Designing a minibinder against phosphopantetheine adenylyltransferase

The target was phosphopantetheine adenylyltransferase from Hexamita inflata, an enzyme of coenzyme A biosynthesis. Its binding site consisted of a β-strand and a neighbouring helix.

Target sequence, possibly a single domain of the protein: MSFQTVIFGGTFDRIHDGHRLMFQKAVDLVQNNGTIIIGLTGQALLENKAHKDKILSYEQRLLNVTNELRQLTNKQFELTFDEINTKDGSATINEYENGALIVSEETLKGGEHINEVRTQKGLKTLFLAVVGLVKSPNGDKLSSTQIREKE

Starting binder, 65 residues: MRTTVYTLPPDPDDPEARLLLLRHEPAADDADPDAGTWVLVRQRGDDVTRTEVTLAEARALLAAR

Predicted starting complex, target first:
């Protein structure tokens, strides 16, 4: 199962094993010569965070994610970062003939909302790929070990 | 802002750079999809340097991969 376009988002200020499962899923799902699009949180959304002076710059976070993805695969793909400066993001704008959106169990409802908006706009829905839970094509649930963030 | 990133092989003339990449921000209203700003980024530890390059230089760097 592979996709022409794979989308996910986050801040990625401190990359941990949960993020790396997301990165591995993205490189596994993207077709050779496909595209990975990353919604990367802009500094404007981080202005009111505690310890904001310790948050890495947008460019450093971009470089760190790029390095992680480069280490996971020899697959060729386009890598694009969309800066996210509002809560709405941009995953409801473009048509994707064969697109996947990677979510966690905590963000699955957000992914479902994105697909509701896409349907209202007449766009094809994205395949929701949930990190840490594998669903069969017939809807049967495959339990996998929940990944705990290691501290 | 949208940024496309292309990783480059190590530069033999700068072996201390552990990450070398080409960053592209497309021009909004240009018919040429390669138009816009091209920046060569070098990372040495926590230090990052940025050099704007021409489209011709960017194409040469990508062709050498």
């Amino acid at each position: 199962m592979s996709f022409q376009t794979v989308i996910f988002g986050g801040t990625f200020d401190r990359i941990h094993d949960g993020h790396r499962l997301m990165f591995q899923k993205a490189v596994d799902l993207v077709q050779n010569n496909g595209t990975i699009i990353i919604g990367l949180t802009g500094q404007a959304l981080l202005e009111n965070k505690a310890h904001k002076d310790k948050i890495l710059s947008y460019e450093q976070r971009l470089l760190n994610v790029t390095n992680e993805l480069r280490q996971l695969t020899n697959k060729q793909f386009e890598l694009t970062f969309d800066e996210i400066n509002t809560k709405d993001g941009s995953a409801t704008i473009n048509e994707y003939e064969n697109g996947a959106l990677i979510v966690s169990e905590e963000t699955l409802k957000g992914g479902e909302h994105i697909n509701e908006v896409r349907t209202q706009k007449g766009l094809k829905t994205l395949f929701l790929a949930v990190v840490g839970l594998v669903k069969s094509p017939n809807g049967d649930k495959l339990s996998s070990t929940q990944i705990r963030e290691k501290e | 802002m949208r940024t496309t990133v292309y990783t480059l092989p190590p530069d033999p003339d700068d072996p201390e750079a552990r990450l070398l990449l080409l960053r592209h921000e497309p021009a909004a209203d240009d018919a040429d999809p390669d138009a816009g700003t091209w920046v060569l980024v070098r990372q040495r530890g926590d230090d990052v340097t940025r050099t704007e390059v021409t489209l011709a230089e960017a194409r040469a760097l990508l062709a050498a991969r």

The target's strand, E78 to E83, offered backbone groups for hydrogen bonding. Its helix presented the hydrophobic L62 and L63 among the polar or charged E59, T66, N67 and R70. In the starting design, the binder's first strand paired with the target's strand, while side chains from its other strands met the helix.

Each step edited the best design so far, called the current lead. All structures and effects described here were computed, and none was confirmed by experiment.

1. R23Y, P26K and V53L were made together, and the design ranked better than the start. On the binder's second strand, R23 had formed a salt bridge with target E59, whereas Y23 lay against target L62. Binder positions 26 and 53 had no persistent contact before or after. Elsewhere, binder L21 gained contact with target T66, and binder M1 stopped packing against target E83. Covering a leucine with an aromatic ring was a plausible source of the gain, but no edit was tested alone. All three were carried forward in the new lead.

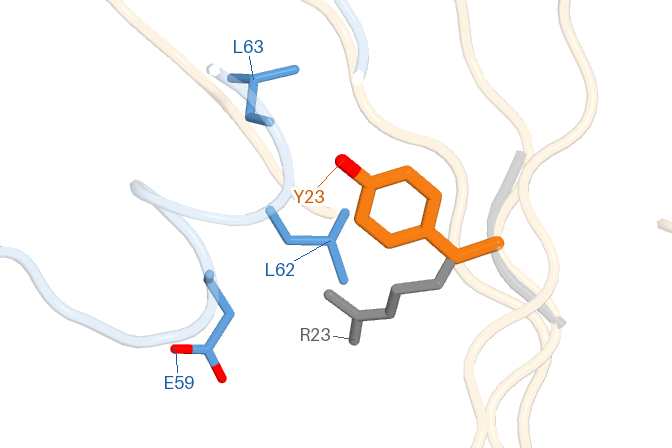
R23Y is shown with target E59, L62 and L63, with the old side chain in gray, the new one in orange and target residues in blue. Each close-up shows one of several predicted models, with close polar atoms joined by dashes; the text goes by what most predictions agree on, which may be fewer bonds.

2. V5L, in the binder's first strand, had a strongly negative predicted effect and was discarded. Valine had nestled against target L79 and F81. Leucine kept the backbone hydrogen bond to L79 and the contact with F81, but its side chain met target L62 and T66 in place of L79. Reaching the helix therefore brought no benefit. The compact, β-branched valine, which favors strands, probably fitted this space better.

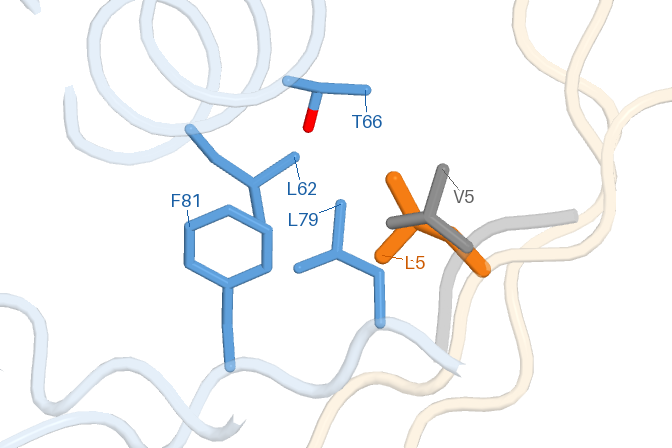
V5L is shown with target L62, T66, L79 and F81.

3. With Q43Y, in the third strand, the design ranked about level with the current lead. A hydrogen bond to target N67 gave way to packing against target L63, while binder L21 lost touch with target T66 and binder V48 with L63. The ring seemed to redistribute the packing without improving it, and Q43 stayed.

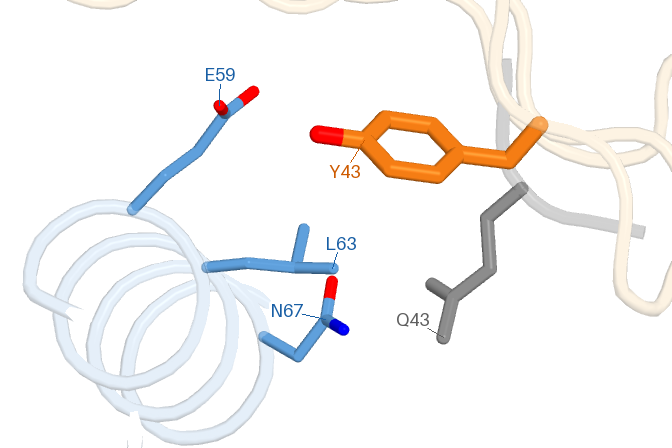
Q43Y appears beside target E59, L63 and N67.

4. R50K, in the fourth strand, made no appreciable difference to the ranking. Arginine had rested against target E59, and lysine formed a salt bridge with it. Either positive side chain suited an acidic neighbour, and the edit was not kept.

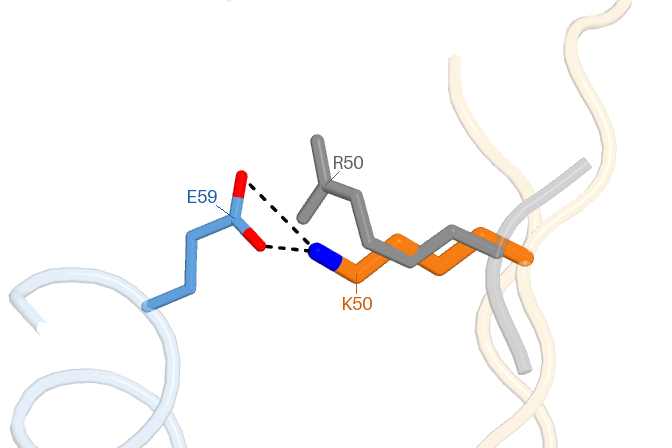
R50K is drawn with target E59.

5. T3L, in the first strand, scored far below the current lead and was dropped. Both side chains touched target L62, and both residues made the backbone hydrogen bond to target F81, so the contacts did not explain the loss. One possibility was that the smaller, β-branched threonine supported the paired strand better.

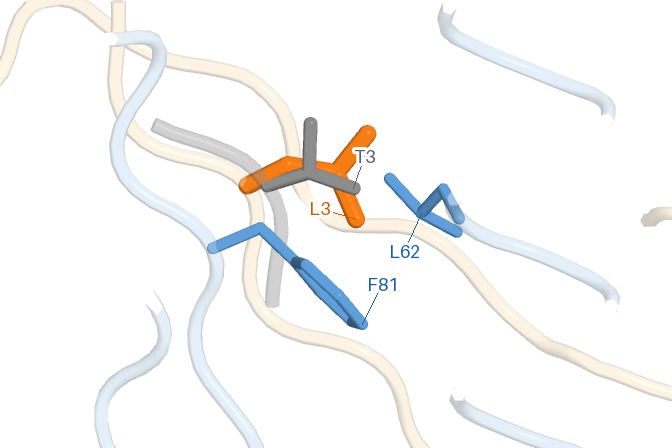
T3L is shown with target L62 and F81.

6. L19R, L21R and Y23F, in the second strand and the loop before it, together had a neutral predicted effect. Binder L19 had only grazed target L63 and N67, and binder L21 had leaned on target T66; both arginines instead hydrogen-bonded to N67. Binder F23 retained target L62 and added L63, which binder V41 and Q43 also met. The helix apparently accepted a different mix of polar and hydrophobic partners, although gains and losses could have cancelled. None of the edits was adopted.

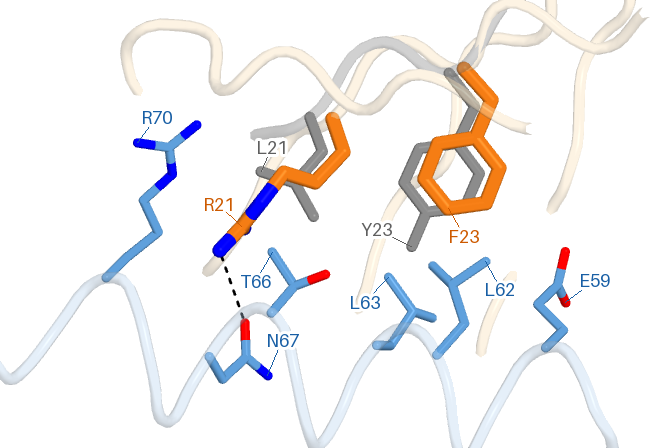
Y23F and L21R appear with target E59, L62, L63, T66, N67 and R70.

7. M1L, at the binder's N-terminus, left the ranking essentially unchanged. Methionine had lain against target Y58, while leucine lay against target E83. The backbone hydrogen bond to E83 survived, suggesting that the main chain mattered more here than the side chain's partner. The current lead kept M1.

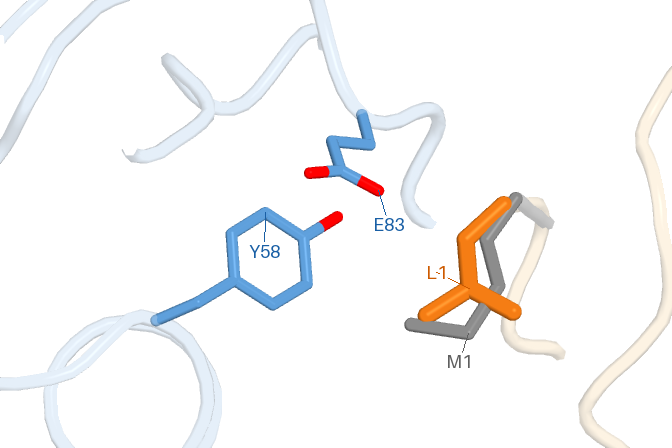
M1L is drawn with target Y58 and E83.

8. R2Q, T3A and T4I rewrote much of the first strand, and the design underperformed badly in silico. Binder Q2 still touched target T80, but made a hydrogen bond to target D82 where R2 had made a salt bridge. Binder A3 kept its backbone bond to target F81 and lost target L62, as did binder Y23. Binder I4 met target E78, as threonine had. New packing of binder M1 on target E83 and binder V41 on target L63 did not compensate. Losing the charge pair and uncovering L62 were both plausible causes, but their effects could not be separated. The set was rejected.

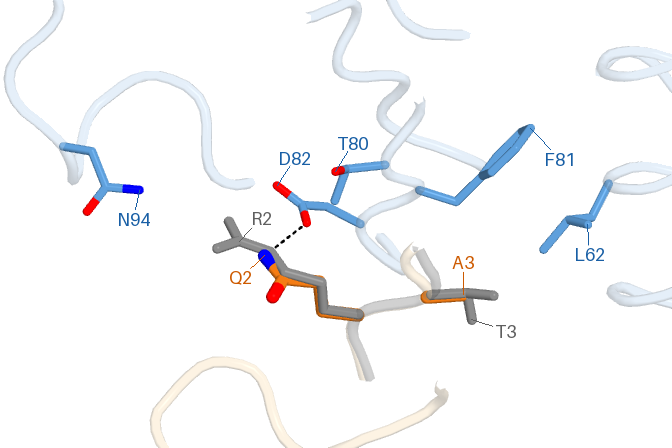
R2Q and T3A are shown with target L62, T80, F81, D82 and N94.

9. E25I, in the second strand, outperformed the current lead in silico and was carried forward. Neither residue made lasting contact with the target, but binder M1 regained its packing against target E83, and binder Q43 settled against target L63. The benefit was presumably indirect: isoleucine favors β-structure and may have steadied the sheet bearing the contact residues.

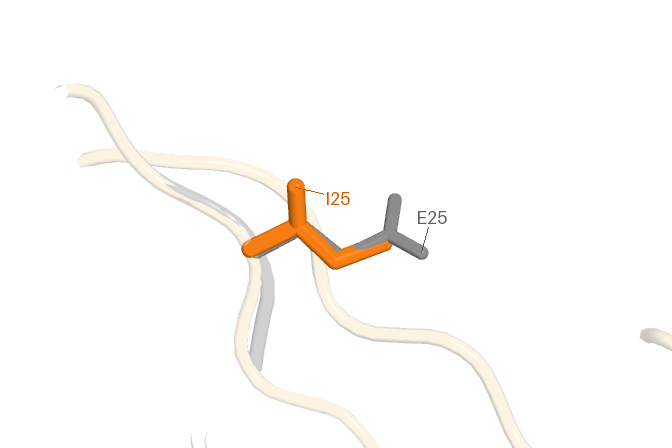
E25I is shown with no target residue near enough to draw.

10. V5Y ranked far worse than the current lead. Valine had joined the binder's first strand to target L79 through a backbone hydrogen bond and had packed against target L79 and F81. With tyrosine, the binder could not be placed reliably, so no new contacts could be assigned. Together with V5L, this suggested little room for a larger side chain, and V5 was retained.

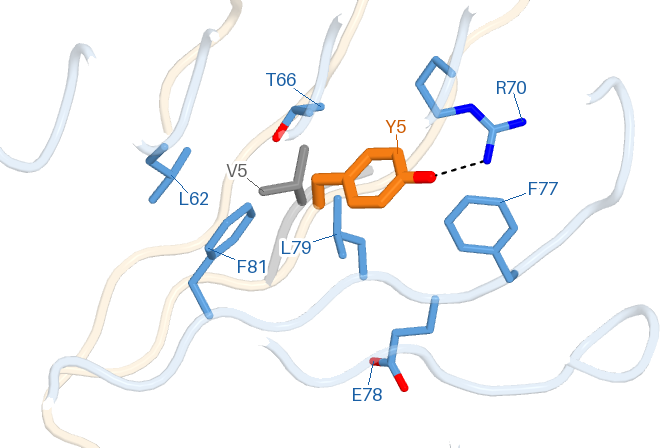
V5Y appears among target L62, T66, R70, F77, E78, L79 and F81.

11. L21M, in the second strand, was expected to give a weaker binder and was set aside. Leucine had sat against target T66, whereas methionine reached to target L63. Losing T66 was an incomplete explanation, since that contact had also disappeared in steps 3 and 6 with no net cost. The contacts left the cause unclear.

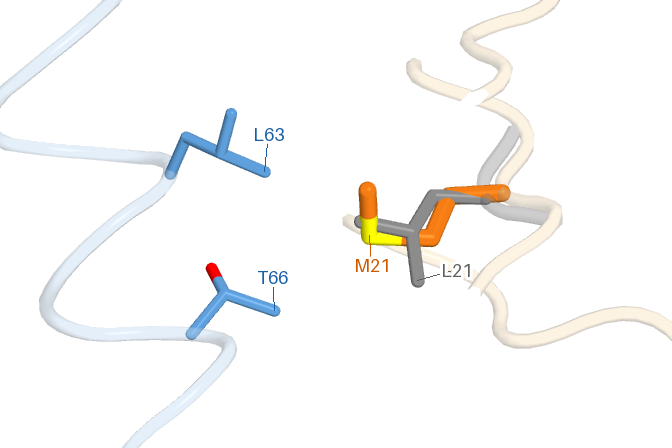
L21M is drawn with target L63 and T66.

12. M1V scored on a par with the current lead and was not taken up. Valine gave up methionine's contact with target Y58 but preserved both the packing and the backbone hydrogen bond with target E83. As with M1L, the Y58 contact appeared dispensable.

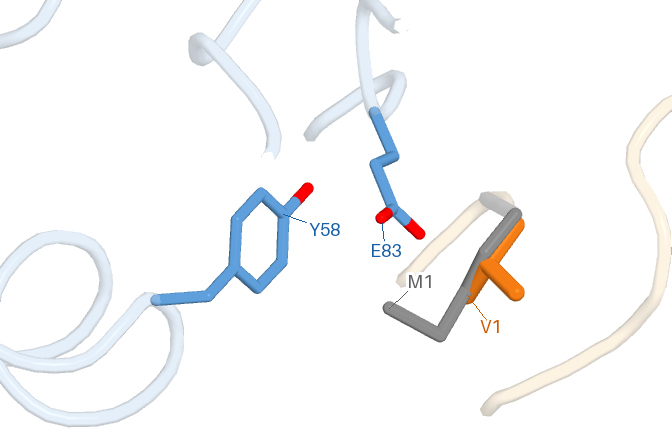
M1V is shown with target Y58 and E83.

13. For L20P, in the loop before the second strand, the predicted effect was positive, and this design became the current lead. Position 20 had no stable target contact with either residue, but nearby binder R18 now rested on target N67. Proline restricts the backbone, so it may have held the loop in a shape better suited to the helix.

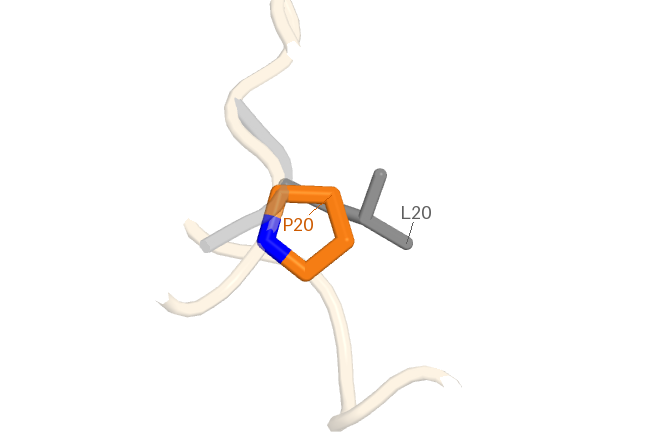
L20P is shown with no target residue close enough to include.

14. R18Q, in the same loop, ranked much the same as the current lead. Arginine had packed against target N67, which glutamine only brushed. This argued against the R18 contact being the main reason for the gain from L20P. R18 remained.

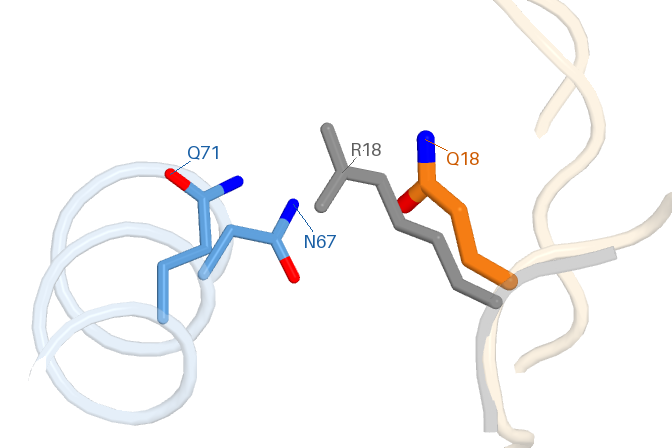
R18Q appears with target N67 and Q71.

15. L21S had no clear predicted effect and was not kept. The binder exchanged leucine's packing on target T66 for a hydrogen bond from serine to target R70, which may have made up for the loss. Since serine was tolerated and methionine was penalized, hydrophobicity alone did not describe what this position needed.

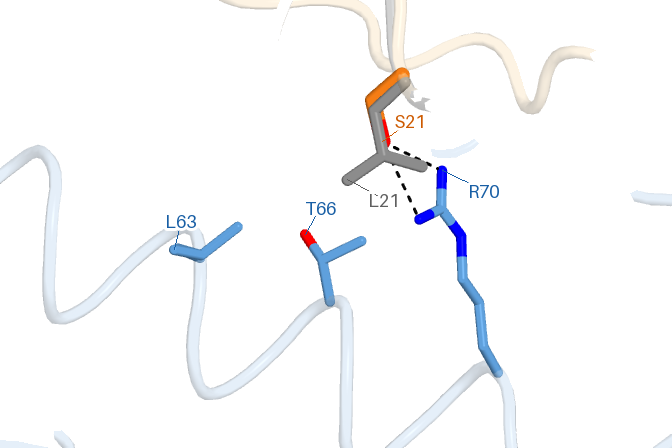
L21S is drawn with target L63, T66 and R70.

16. With R18M, the design scored neither clearly above nor clearly below the current lead. Methionine kept the contact with target N67 and added target R70, which also gained a hydrogen bond to the backbone of binder L19 and packing from binder L21. In exchange, binder T7 lost its hydrogen bond to R70, binder Q43 left target L63, and binder R50 lost its salt bridge to target E59. These shifts seemed to balance, and the lead was unchanged.

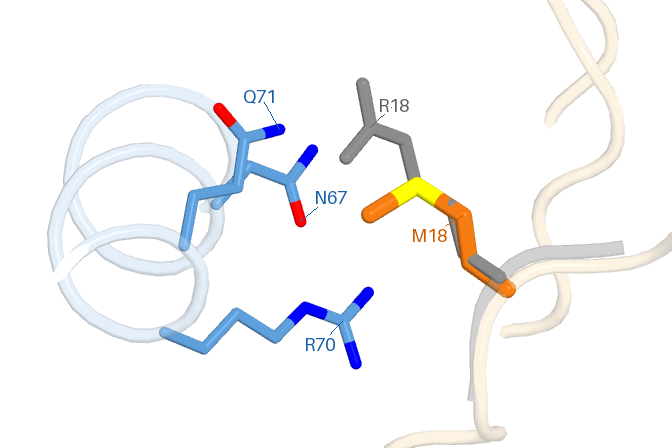
R18M is shown with target N67, R70 and Q71.

17. R50Q, in the fourth strand, roughly tied with the current lead and was not adopted. Arginine had packed and formed a salt bridge with target E59, while glutamine had no lasting partner on the target. Along with R50K, this suggested that the charge pair contributed little, as is common when water competes for charged groups.

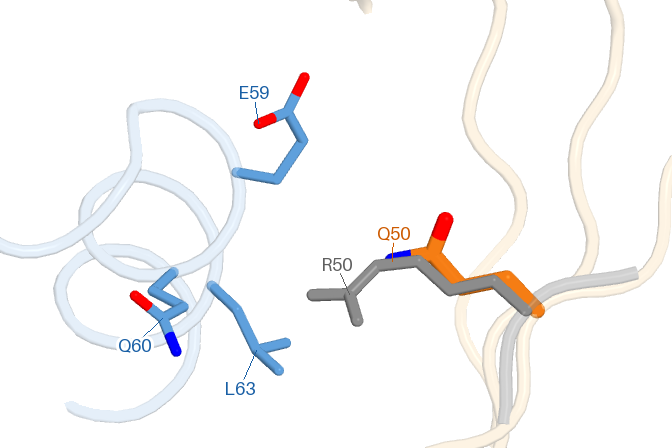
R50Q appears with target E59, Q60 and L63.

The best design overall came from step 13 and carried L20P, R23Y, E25I, P26K and V53L. It ranked far better than the start, and its interface was predicted with confidence.

Final sequence: MRTTVYTLPPDPDDPEARLPLLYHIKAADDADPDAGTWVLVRQRGDDVTRTELTLAEARALLAAR

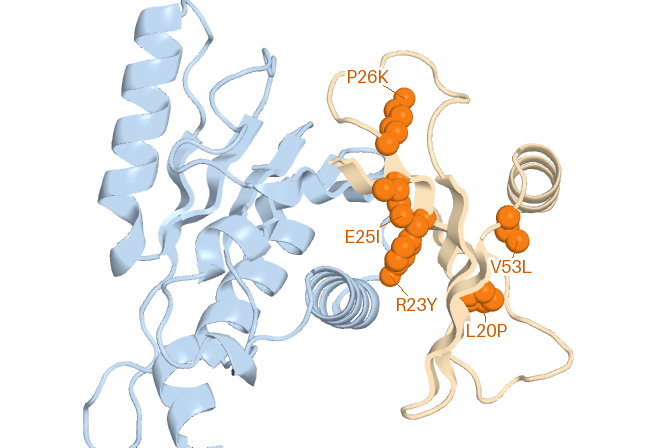
The final complex is shown with the target in pale blue, the binder in pale orange and the side chains that differ from the start as orange spheres.

For this target, the predictions favored an intact strand pairing, with the backbones of binder M1, T3 and V5 bonded to target E83, F81 and L79. They preferred small, β-branched side chains along it: threonine at binder position 3 against target L62, and valine at position 5 against target L79 and F81. Leucine at either position and tyrosine at position 5 were the clearest things to avoid. Binder R2 opposite target D82 and an aromatic residue at binder position 23 over L62 also looked worth keeping, although both were tested only in combined edits.

Elsewhere the predictions were more permissive. Binder positions 1, 18, 43 and 50 accepted the replacements tried, and position 21 accepted leucine or serine but disfavored methionine. Of the single edits, the predictions favored only isoleucine at position 25 and proline at position 20, which made no persistent target contact and probably helped by supporting the binder's own shape.